# Nanobody substitutions against a RelE/ParE family toxin

The target was a type II toxin-antitoxin system RelE/ParE family toxin from Methanosarcinaceae.

Target sequence: MKYQVSIHPHVRKLLTALDLETKNRLVEGLRKLEYDPFANDIKKLKGTRGRQDLYRLRIGDYRAIFAIEDDMIYVLEIITRGHGYKWL

Starting nanobody, numbered sequentially along the chain: EVKLVESGGGLVQPGGSLRLSCAASGGSISRYAMGWYRQTPGKQRDLVADILPKGFAIYGDSVKGRFTISRDNTKNTVYLQMNSLKPEDTAVYYCARNGNWIPLSGGDDPDYWGQGTQVTVSS

All structures were computer models, and their effects on binding were predicted rather than measured.

## 1. K54S

The binder substitution K54S, in CDR2, was predicted to be neutral. Lysine had rested against target E69 and formed a backbone hydrogen bond with it. Serine kept that bond and added hydrogen bonds to target Q52 and E69, while binder I58 lost contact with target H8. The gains and losses may have cancelled, and the starting design remained the running best.

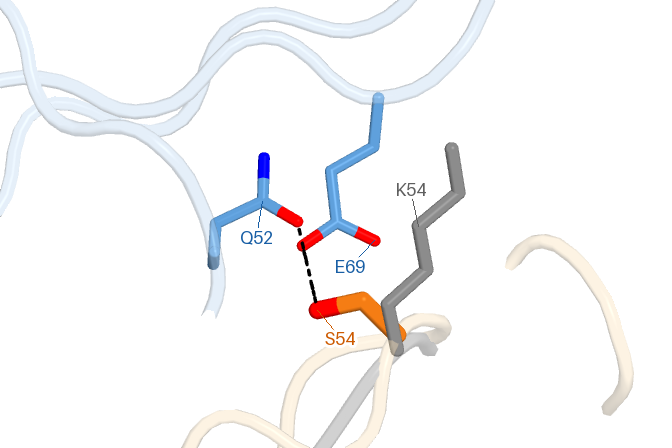
K54S beside target Q52 and E69, with the old side chain in gray, the new one in orange and target residues in blue. These views use one predicted model apiece and draw its polar contacts as dashes; a bond that most other predictions lack is treated as absent in the text.

## 2. L104Q

In CDR3, L104Q was also predicted to be neutral. Leucine had contacted target V5, L30 and R31 and shared a backbone hydrogen bond with V5, whereas glutamine held no steady contact. The binder shifted: its W101 left target S6, H8 and Y74, but new contacts, including a salt bridge from binder R31 to target D71, possibly compensated. The substitution was not kept.

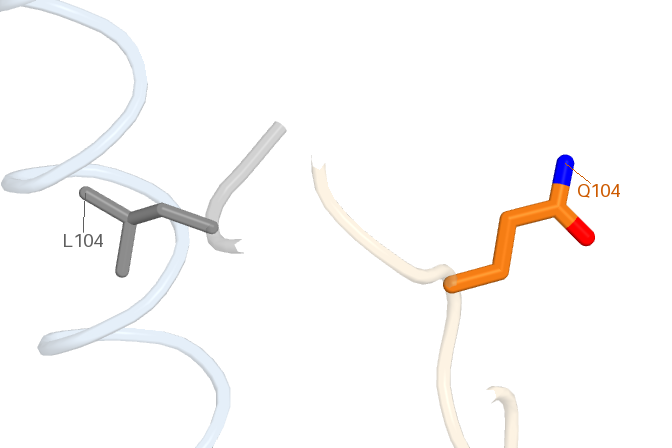
L104Q, with the old binder superimposed on the new pose and no target residue close enough to draw.

## 3. D50L

D50L, in CDR2, was computed to be unfavorable. Aspartate had hydrogen-bonded to target H8, and with leucine the binder could not be placed reliably. A leucine side chain cannot form that bond, which suggested that the histidine needed a polar partner here.

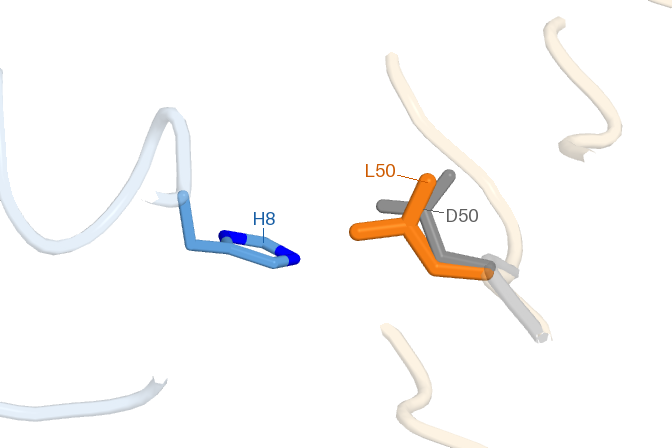
D50L near target H8, with the variant superimposed on the earlier design's pose.

## 4. K54Y

The prediction for K54Y in CDR2 was deleterious. Lysine had lain against target E69, but the tyrosine variant had no dependable binding geometry. Since serine had been tolerated, the bulky ring was a likelier cause than the loss of positive charge.

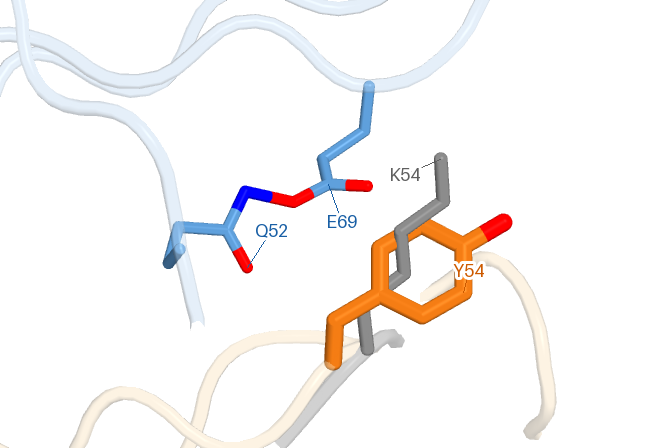
K54Y with target Q52 and E69.

## 5. L52Y

Placing tyrosine in CDR2 through L52Y was computed to be unfavorable. Leucine had made a hydrophobic contact with Y74 on a target strand, and its replacement left the arrangement of the complex uncertain. The longer, rigid side chain may not have fitted there.

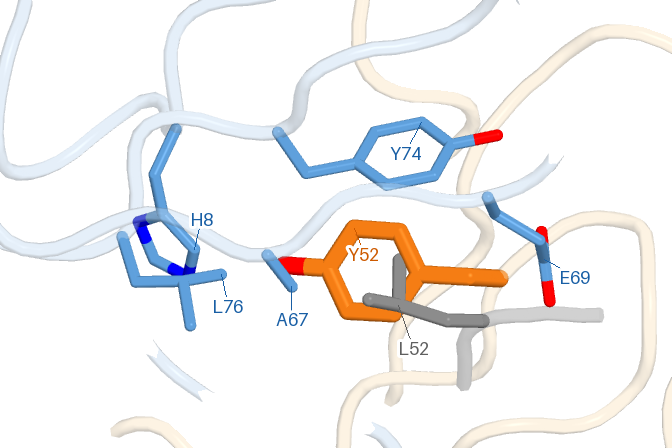
L52Y among target H8, A67, E69, Y74 and L76.

## 6. L52R

At the same position, L52R was predicted to be deleterious. Despite the nearby acidic target E69, arginine yielded no convincing interface to replace leucine's contact with target Y74. Together with the tyrosine result, this suggested a preference for a compact hydrophobic residue.

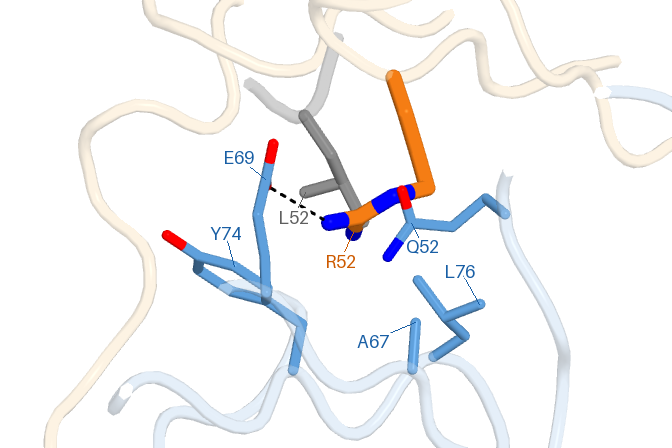
L52R among target Q52, A67, E69, Y74 and L76.

## 7. P53S

P53S, in CDR2, was computed to be favorable and became the running best. Proline had leaned on target E69 and Y74, while serine hydrogen-bonded to E69 through both backbone and side chain. Binder A33 also reached target Y74, and binder W101 replaced I58 against target L76. Either the new bonds, which proline cannot donate, or the repacking could have helped.

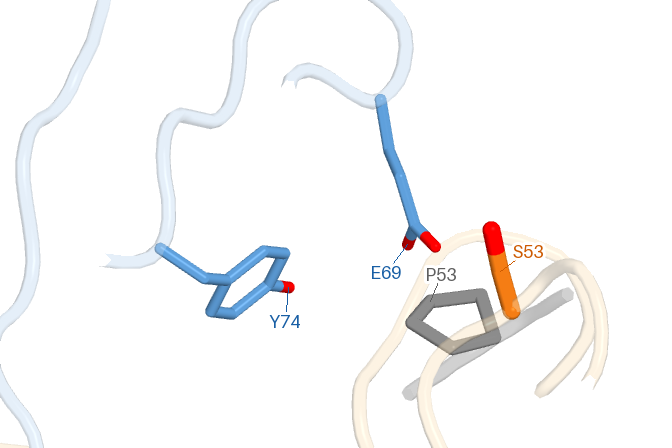
P53S beside target E69 and Y74.

## 8. L104W

Made on the S53 design, L104W was predicted to be strongly deleterious. This CDR3 leucine had sat between target V5 on a strand and L30 and R31 on a helix, and tryptophan left no trustworthy placement. Given the earlier tolerance of glutamine, excess size seemed the likely problem.

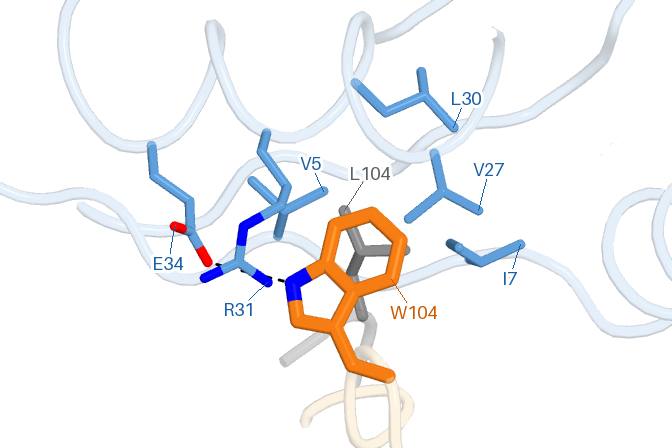
L104W among target V5, I7, V27, L30, R31 and E34.

## 9. A33V

The CDR1 substitution A33V was predicted to be beneficial and joined S53 in the running best. Both alanine and valine touched target Y74, but valine's extra methyl groups probably filled the space beside the ring better. Elsewhere, binder W101 gained contact with target P9, and binder I102 lost its packing against target I7.

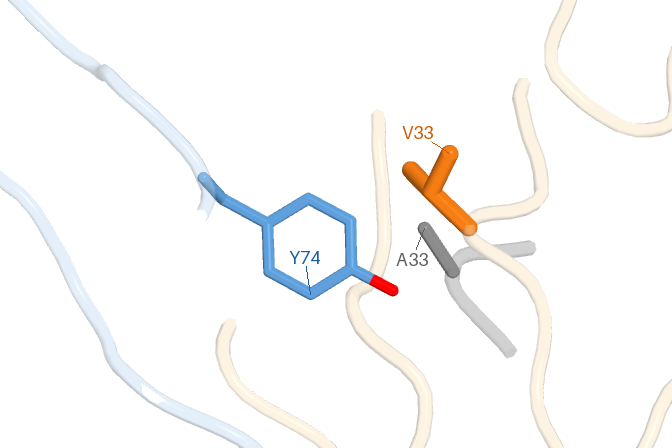
A33V next to target Y74.

## 10. V33W

Enlarging that side chain with V33W was computed to be highly unfavorable. Tryptophan retained target Y74 and reached H8, V75 and L76, but the binder moved and its W101 lost target H8, P9 and Y74. New contacts, including a salt bridge from binder D111 to target R12, apparently could not make up for that displacement.

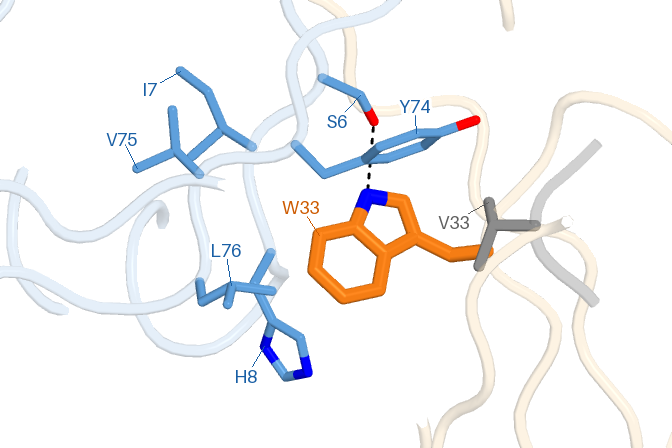
V33W among target S6, I7, H8, Y74, V75 and L76.

## 11. N100P

For N100P in CDR3, the predicted effect was strongly deleterious. Asparagine and proline both lay against target P9, so the contacts did not explain the result. Proline may have restricted the backbone just before binder W101.

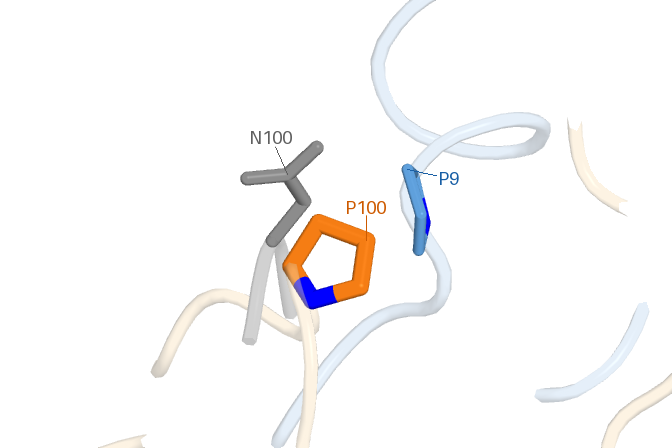
N100P next to target P9.

## 12. I58T

I58T, in CDR2, was predicted to be neutral and was not carried forward. Isoleucine had only grazed target H8 and L76 in the running best, and threonine formed a hydrogen bond to H8. Such a bond may gain little when it replaces bonds to water.

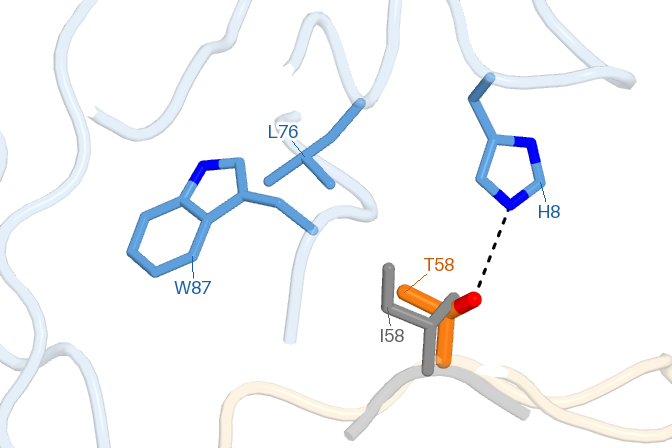
I58T with target H8, L76 and W87.

## 13. F56L

Removing a CDR2 aromatic ring through F56L was computed to make little difference. Phenylalanine had covered target Q52, L54 and L76, while leucine reached only Q52. The lost contacts seemed to contribute little, and the running best retained F56.

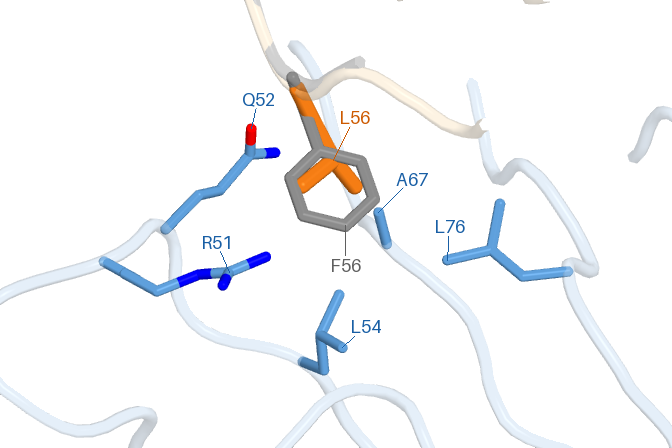
F56L among target R51, Q52, L54, A67 and L76.

## 14. N100I

N100I was computed to be highly unfavorable. Asparagine had touched target P9, whereas the isoleucine variant had no well-defined position on the target. Isoleucine and proline both remove a polar amide and limit backbone geometry, so asparagine may have supported the shape of CDR3.

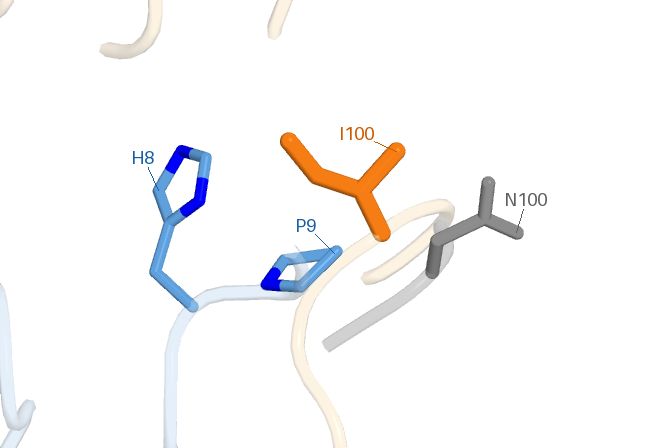
N100I beside target H8 and P9.

## 15. W101L

The neighboring CDR3 substitution W101L was predicted to be strongly deleterious. Tryptophan had spanned target S6, I7, H8, P9 and Y74, and no reliable complex emerged with leucine. The smaller side chain probably could not bridge these two segments of the target as the broad indole ring had.

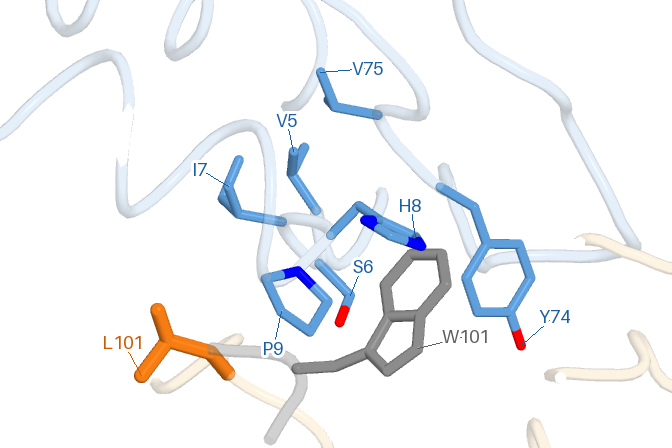
W101L superimposed on the earlier design's pose, with target V5, S6, I7, H8, P9, Y74 and V75.

## 16. S53P

Restoring the CDR2 proline with S53P was predicted to be beneficial, giving a new running best that still carried V33. Serine's hydrogen bonds to target E69 gave way to packing against target Y74. The contacts alone did not explain this reversal of trial 7. With binder V33 now also against that ring, a rigid, nonpolar proline may have suited the site better.

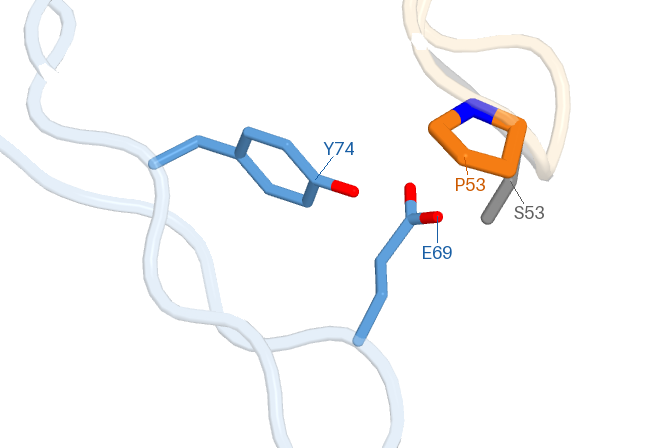
S53P beside target E69 and Y74.

## 17. L52I

L52I, in CDR2, had a neutral predicted effect and was not kept. Both isomers contacted target E69 and Y74, consistent with a site that accepted compact hydrophobic residues. Added contacts from binder P53 to target E69 and binder I58 to target L76 brought no clear advantage.

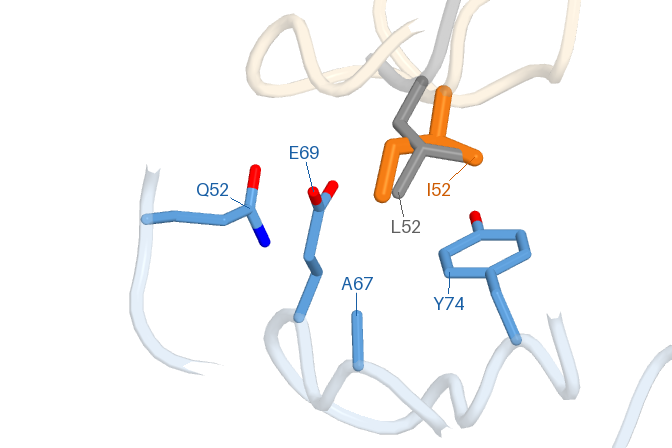
L52I with target Q52, A67, E69 and Y74.

## The resulting design and the target's preferences

The best design overall came from trial 16: EVKLVESGGGLVQPGGSLRLSCAASGGSISRYVMGWYRQTPGKQRDLVADILPKGFAIYGDSVKGRFTISRDNTKNTVYLQMNSLKPEDTAVYYCARNGNWIPLSGGDDPDYWGQGTQVTVSS

It differed from the start only by A33V, yet its binding was computed to be far more favorable, and its interface was modelled with confidence.

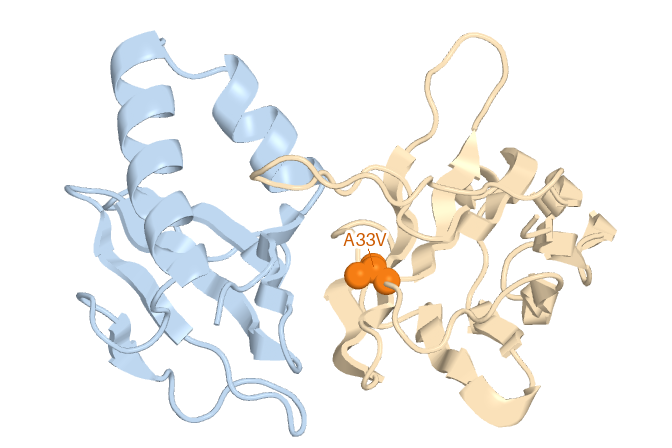
The whole final complex, with the target in pale blue, the binder in pale orange and the changed side chain, V33, as orange spheres.

The predictions favored compact hydrophobic side chains around target Y74: valine at binder position 33, leucine or isoleucine at 52 and, once V33 was present, proline at 53. They also favored binder D50 as a polar partner for target H8. In CDR3, they preferred N100 against target P9 and the broad ring of W101 across target S6 to P9 and Y74. Binder I102 and L104 paired through their backbones with target I7 and V5, although a shifted arrangement with Q104 fared about as well.

Binder positions 54, 56 and 58 accepted smaller residues, and extra hydrogen bonds at 54 or 58 gave no predicted gain. The predictions argued against tryptophan at binder position 33 or 104, tyrosine at 52 or 54, arginine at 52, leucine at 50 or 101, and proline or isoleucine at 100. A close fit that preserved the binder's loop shapes appeared to matter more than added bulk or additional contacts.